# Side-chain changes in a minibinder against a ParD antitoxin

Target sequence: MNVSLTPQLEEFVRRKVASGLYNNASEVVREGLRLMIEREAAAQRAPDAPGDAVQENKDRNEGRG

Starting binder sequence: PSPRTRRVLEEVERAIEKKAAEHGDPAAGEKIRSIARRVVERLGSEEAQIEALELFLVLLKMSGDLEDILDVFEEADELAAAA

Modelled complex:
Amino acid sequence: MNVSLTPQLEEFVRRKVASGLYNNASEVVREGLRLMIEREAAAQRAPDAPGDAVQENKDRNEGRG
Amino acid sequence: PSPRTRRVLEEVERAIEKKAAEHGDPAAGEKIRSIARRVVERLGSEEAQIEALELFLVLLKMSGDLEDILDVFEEADELAAAA
Repeated sequence: MNVSLTPQLEEFVRRKVASGLYNNASEVVREGLRLMIEREAAAQRAPDAPGDAVQENKDRNEGRG
Repeated sequence: PSPRTRRVLEEVERAIEKKAAEHGDPAAGEKIRSIARRVVERLGSEEAQIEALELFLVLLKMSGDLEDILDVFEEADELAAAA
């Protein structure tokens, strides 16, 4: 009933492996997950950085300067 | 999670159980399932949740190497935790 994109993703992964750029399907999926999760994290982490994104101090187990 | 995300997660969980049974390793299956749920909880949008789950499903269907599968899930867990 509902359409899944899984068959299309399967074919995409298969093509990537066949191209020789990746050793196996696991490597294609690993890269896809990395890109997607990092993109989501970046969208949440830098909501507004127009000013001066100066880091004051590094996080040190809740230490504060 | 949304009803749509929950439905896809259930598909992933069934695929995990099948893969773990094929390898005789239910403990690995439980670990992978916990990771899948954690990643979904940490992704803030339904779109991202669905994308991750579909990639997991493709991995589970296309790989015959449970250790590779676990390794990919563990990396996703680490990436989502850092987010």

The target is a ParD family antitoxin from a type II toxin-antitoxin system in Pseudomonadota. Its mostly helical site combines hydrophobic residues (Leu9, Val13, Val29, Leu33, Met36, Ile37) with charged ones (Glu10, Arg30, Arg34, Arg39, Glu40). The 83-residue binder meets it mainly through helices 3 and 4.

All structures and binding changes here are computational predictions, not experimental observations. Each trial modifies the best design so far, called the reference. Residues belong to the binder unless labeled as the target's.

## Trial 1: V8R, E47R, L55Y

With V8R, E47R and L55Y, predicted binding is improved, and all three carry forward. On helix 3, Tyr55 keeps leucine's contacts with target Val29, Gly32 and Leu33 and adds target Leu9, perhaps filling this hydrophobic patch better. Arg8 only grazes target Ser4, and Arg47 makes no lasting contact.

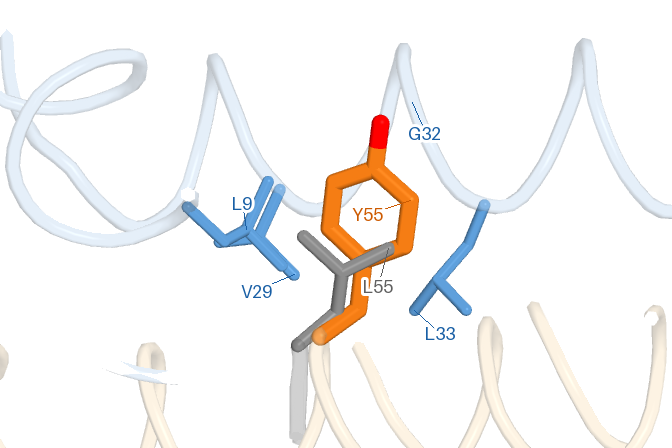
L55Y beside target Leu9, Val29, Gly32 and Leu33, with the old side chain gray, the new one orange and target residues blue. The close-ups each come from a single predicted structure, whose polar contacts are dashed; a bond that most other predictions lack is treated as absent in the text.

## Trial 2: E51N, E54D, V72L

E51N, E54D and V72L are predicted to diminish binding sharply. Asn51 still meets target Met36, but the shorter Asp54 loosens against target Leu5. On helix 4, Leu72 reaches target Val29 while Glu75 loses its salt bridge to target Arg34.

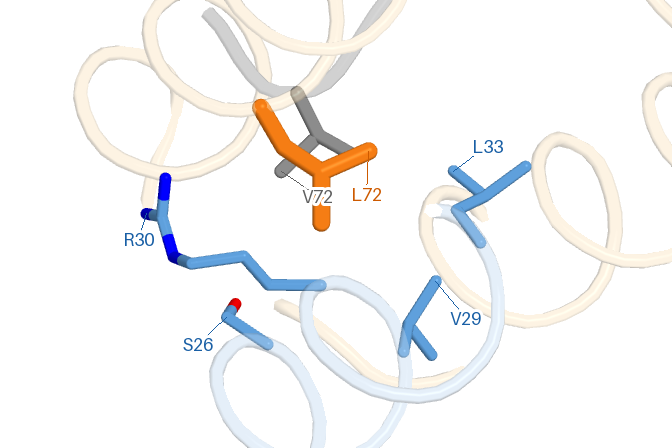
V72L with target Ser26, Val29, Arg30 and Leu33.

## Trial 3: E41R, E54H, V72T

The E41R, E54H, V72T variant is predicted to bind worse. Arg41 stays off the interface, and His54 retains contact with target Leu5. Thr72 leaves target Ser26 and hydrogen-bonds to target Arg30, which loses its salbridge to Asp71, possibly a poor exchange.

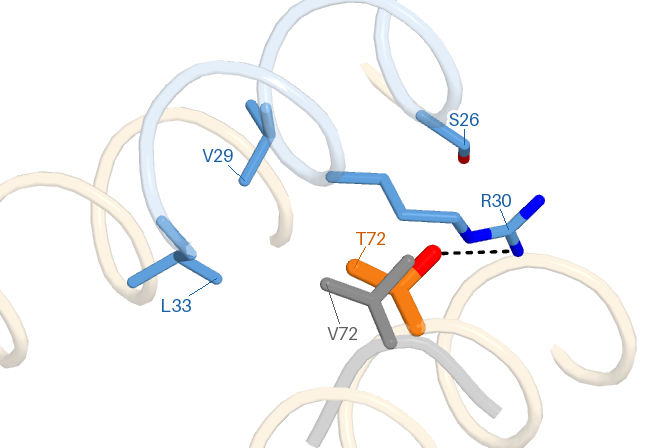
V72T with target Ser26, Val29, Arg30 and Leu33.

## Trial 4: G44L, K61H, D68L

G44L, K61H and D68L are predicted to be strongly deleterious. Loop residue Leu44 settles against target Gln44, and His61 hydrogen-bonds to target Glu10. Leu68, however, loses aspartate's contact with target Ser26, which may outweigh those gains.

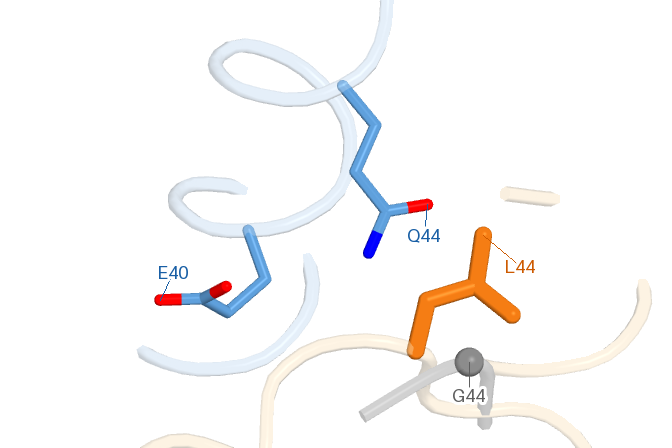
G44L with target Glu40 and Gln44.

## Trial 5: G44S, Y55L, V72I

After G44S, Y55L and V72I, predicted binding is reduced. Ser44 gains a hydrogen bond to target Gln44, and Ile72 keeps valine's partners. Leu55 gives up target Leu9, consistent with the larger ring fitting better.

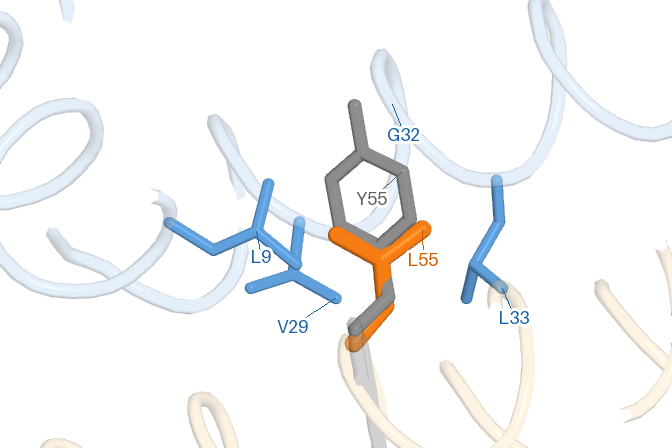
Y55L with target Leu9, Val29, Gly32 and Leu33.

## Trial 6: R47E, E54Q, Y55L

R47E, E54Q and Y55L are predicted to diminish binding. Position 47 remains out of contact, while Gln54 only brushes target Leu5, where glutamate packs. This time Leu55 does reach target Leu9, so that contact alone cannot explain tyrosine's apparent advantage.

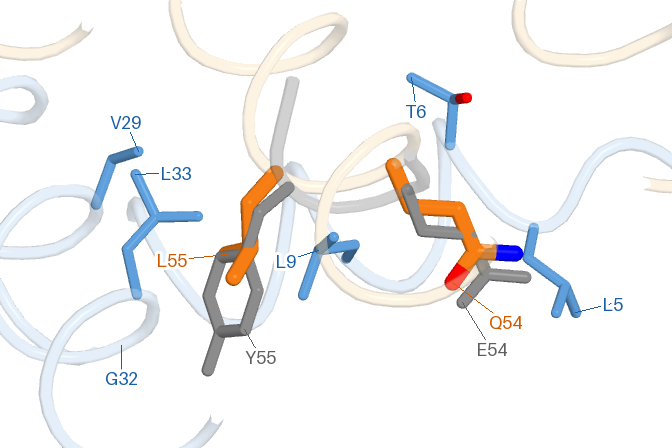
Y55L and E54Q with target Leu5, Leu9, Val29 and Leu33.

## Trial 7: G44P, K61R, A83L

G44P, K61R and A83L are predicted to be beneficial, giving a new reference. Glancing contacts become closer: Pro44 rests on target Glu40, and Arg61 forms a salt bridge with target Glu10. At the C-terminus, Leu83 extends beyond target Ala41 to target Ile37 and Glu40. Both charge pairing and added burial could contribute.

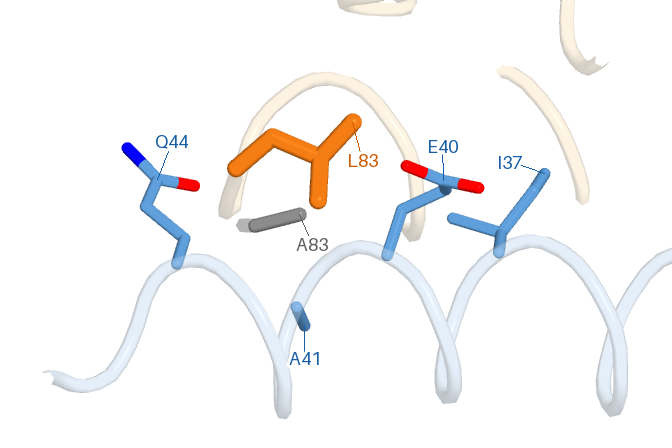
A83L with target Ile37, Glu40, Ala41 and Gln44.

## Trial 8: P44R, F56L, A76Y

With P44R, F56L and A76Y, the design is predicted to bind much worse. Arg44 loses proline's contact with target Glu40, and Leu56 scarcely reaches target Leu33, phenylalanine's partner. Tyr76 covers target Leu33, Met36 and Ile37, but its bulk may disturb the fit, since Ser63 loses its hydrogen bond to target Ser26.

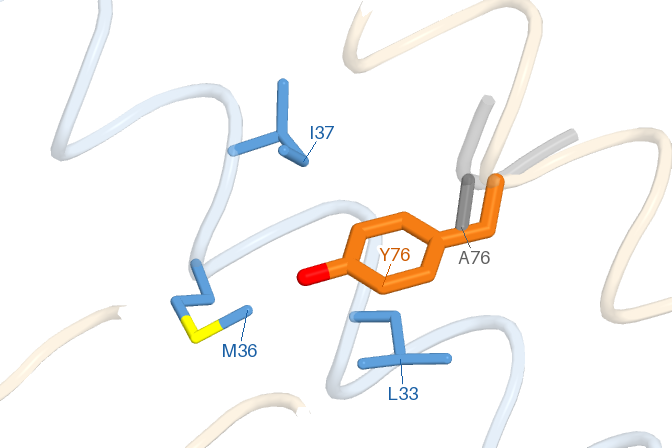
A76Y with target Leu33, Met36 and Ile37.

## Trial 9: V58T, D65S, L79R

V58T, D65S and L79R are predicted to boost binding and join the reference. Thr58 loses target Val13, Ser65 has no steady partner, and Arg79 keeps leucine's packing but brings positive charge near target Arg34, whose salt bridge to Glu75 disappears. Although Arg8 gains a hydrogen bond to target Thr6, the contacts do not readily explain the result.

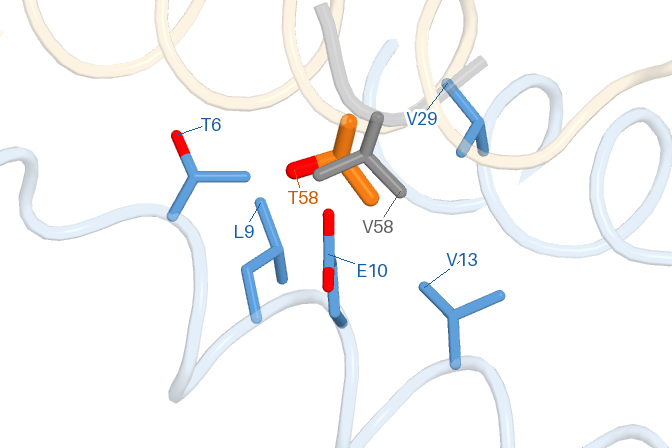
V58T with target Leu9, Glu10 and Val13.

## Trial 10: R8I, L59Q, R79L

With R8I, L59Q and R79L, predicted binding is greatly reduced, and the binder cannot be placed reliably. Isoleucine cannot supply Arg8's side-chain hydrogen bonding, and glutamine puts a polar group where Leu59 meets target Ser26 and Val29. Earlier references tolerate Val8 and Leu79, making L59Q the likeliest cause, though an unproven one.

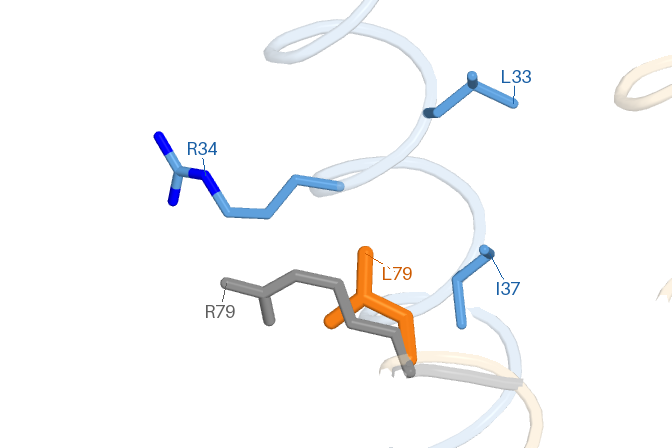
R79L, overlaid on the reference pose, with target Leu33, Arg34 and Ile37.

## Trial 11: P44Y, L57T, L59Y

P44Y, L57T and L59Y are predicted to be highly deleterious. Each adds contact: Tyr44 with target Gln44, Thr57 with target Thr6, and Tyr59 with target Ala25. Yet Arg8 and Ser63 lose their hydrogen bonds, and Tyr55 loses the contact it has with target Met36 in the reference. The new rings may shift the interface.

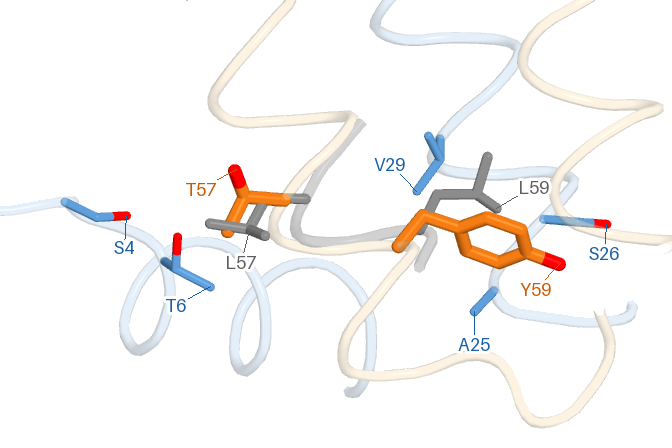
L59Y and L57T with target Thr6, Ala25, Ser26 and Val29.

## Trial 12: E11S, E51D, M62I

The E11S, E51D, M62I variant is predicted to bind far worse. Ser11 is off the interface, and Ile62 keeps methionine's partners. Asp51 preserves the charge but loses the salt bridge to target Arg39, suggesting that reach matters. The Arg8 and Ser63 hydrogen bonds also disappear.

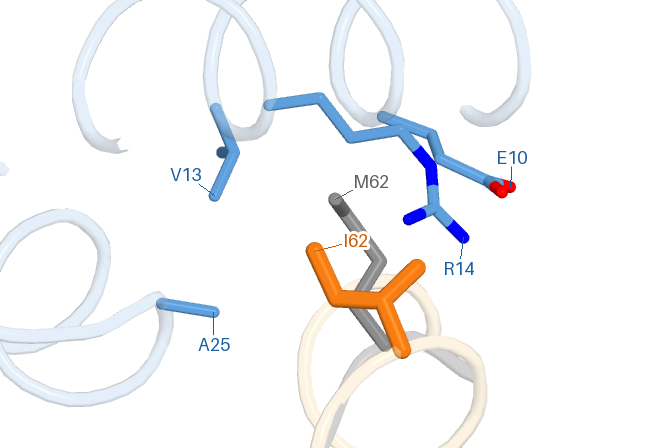
M62I with target Glu10, Val13, Arg14 and Ala25.

## Trial 13: E51A, E54R, R79P

E51A, E54R and R79P are predicted to diminish binding greatly. Arg54 hydrogen-bonds to the backbone of target Leu5, but Ala51 cannot pair with target Arg39. Pro79 abandons target Arg34 and Ile37 and may distort helix 4.

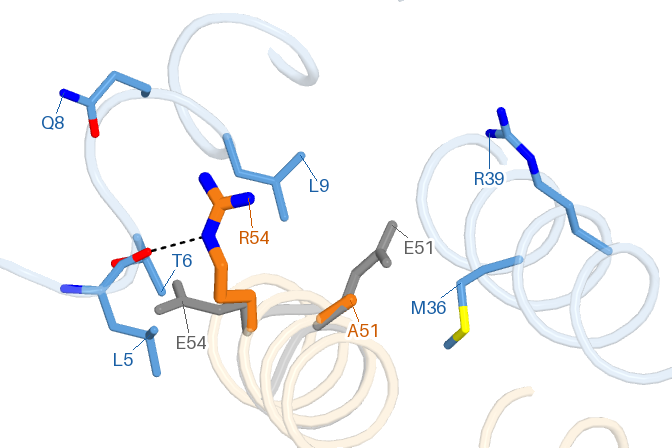
E54R and E51A with target Leu5, Met36 and Arg39.

## Trial 14: L43I, T58I, E75L

Following L43I, T58I and E75L, predicted binding is reduced. Ile43 stays peripheral, while neighboring Pro44 leaves target Glu40. Ile58 recovers target Val13, but Leu75 forfeits the salt bridge to target Arg30, which probably prefers an acidic partner.

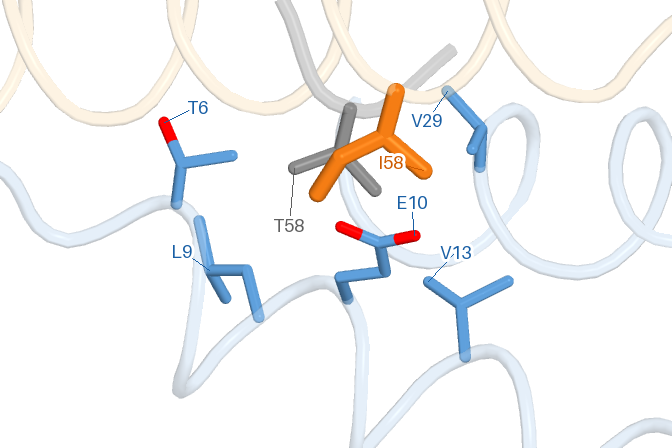
T58I with target Leu9, Glu10 and Val13.

## Trial 15: L43A, D71L, E75N

L43A, D71L and E75N are predicted to be severely deleterious, leaving no trustworthy bound structure. In the reference, Leu43 is marginal, whereas Asp71 and Glu75 both pair with target Arg30. Removing both charges is a plausible cause.

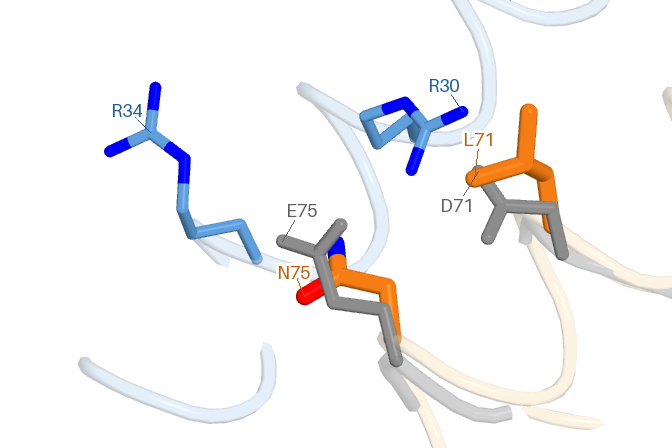
E75N and D71L, overlaid on the reference pose, with target Arg30 and Arg34.

## Trial 16: T58Y, R61H, S63Y

With T58Y, R61H and S63Y, predicted binding is sharply reduced. Tyr58 spreads onto target Leu5, Val13, Ala25 and Val29, perhaps displacing Glu54 from the first of these. His61 leaves target Thr6, arginine's partner in the current reference, and Tyr63 loses serine's hydrogen bond to target Ser26.

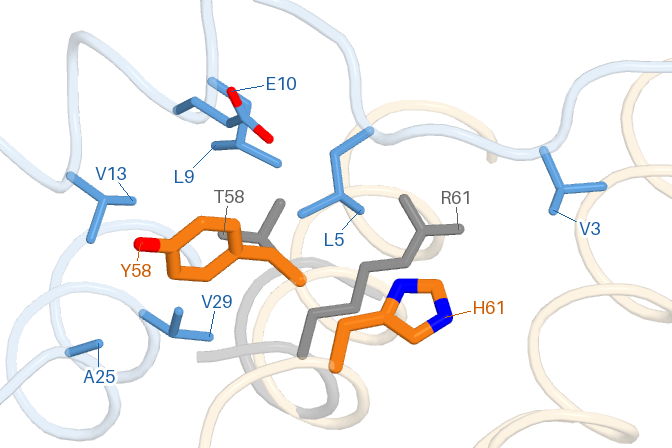
T58Y and R61H with target Val3, Leu5, Glu10, Val13 and Val29.

## Trial 17: R8L, E41R, L53G

R8L, E41R and L53G are predicted to be roughly neutral, so the reference stands. Positions 41 and 53 make no lasting target contact. Leu8 drops arginine's contacts with target Ser4 and Thr6, and Tyr55 leaves target Met36, suggesting these interactions are dispensable.

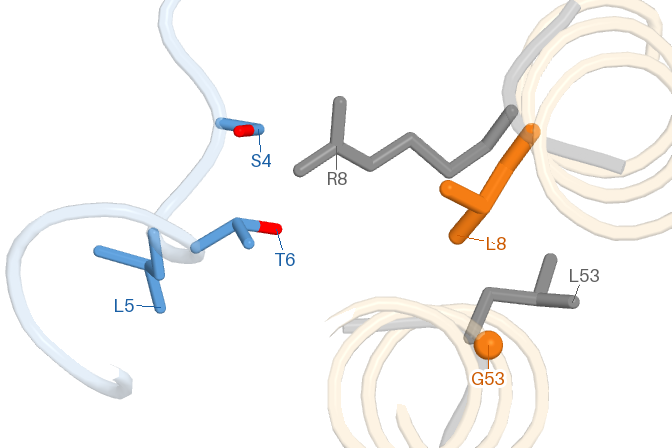
R8L and L53G with target Ser4, Leu5 and Thr6.

## The resulting design

The best design comes from trial 9 and carries V8R, G44P, E47R, L55Y, V58T, K61R, D65S, L79R and A83L. It is predicted to bind far better than the start, with a confidently modelled interface.

Final binder sequence: PSPRTRRRLEEVERAIEKKAAEHGDPAAGEKIRSIARRVVERLPSERAQIEALEYFLTLLRMSGSLEDILDVFEEADERAAAL

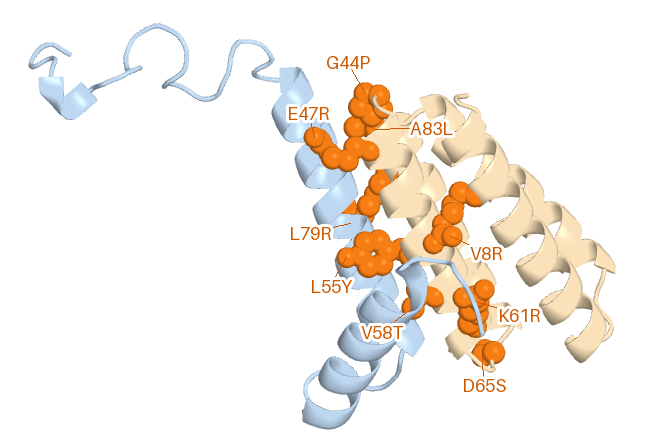
The final complex, with the target pale blue, the binder pale orange and side chains differing from the start as orange spheres.

## What this target wants

Because the changes come in groups, individual preferences are inferences. The predictions favor a largely hydrophobic face on helix 3: Tyr55, Phe56, Leu59 and Met62 covering target Leu9, Val13, Val29 and Leu33, with a compact residue at 58. Pro44 and Leu83 extend the packing around target Glu40.

Around that core, they favor glutamate at 51 for target Arg39, acids at 71 and 75 for target Arg30, glutamate at 54 against target Leu5, and serine at 63 for target Ser26.

They disfavor shortening or neutralizing those acids, a polar residue at 59, proline within helix 4, and bulky rings at 58, 59, 63 or 76. New contacts often accompany worse predicted binding when established ones are lost.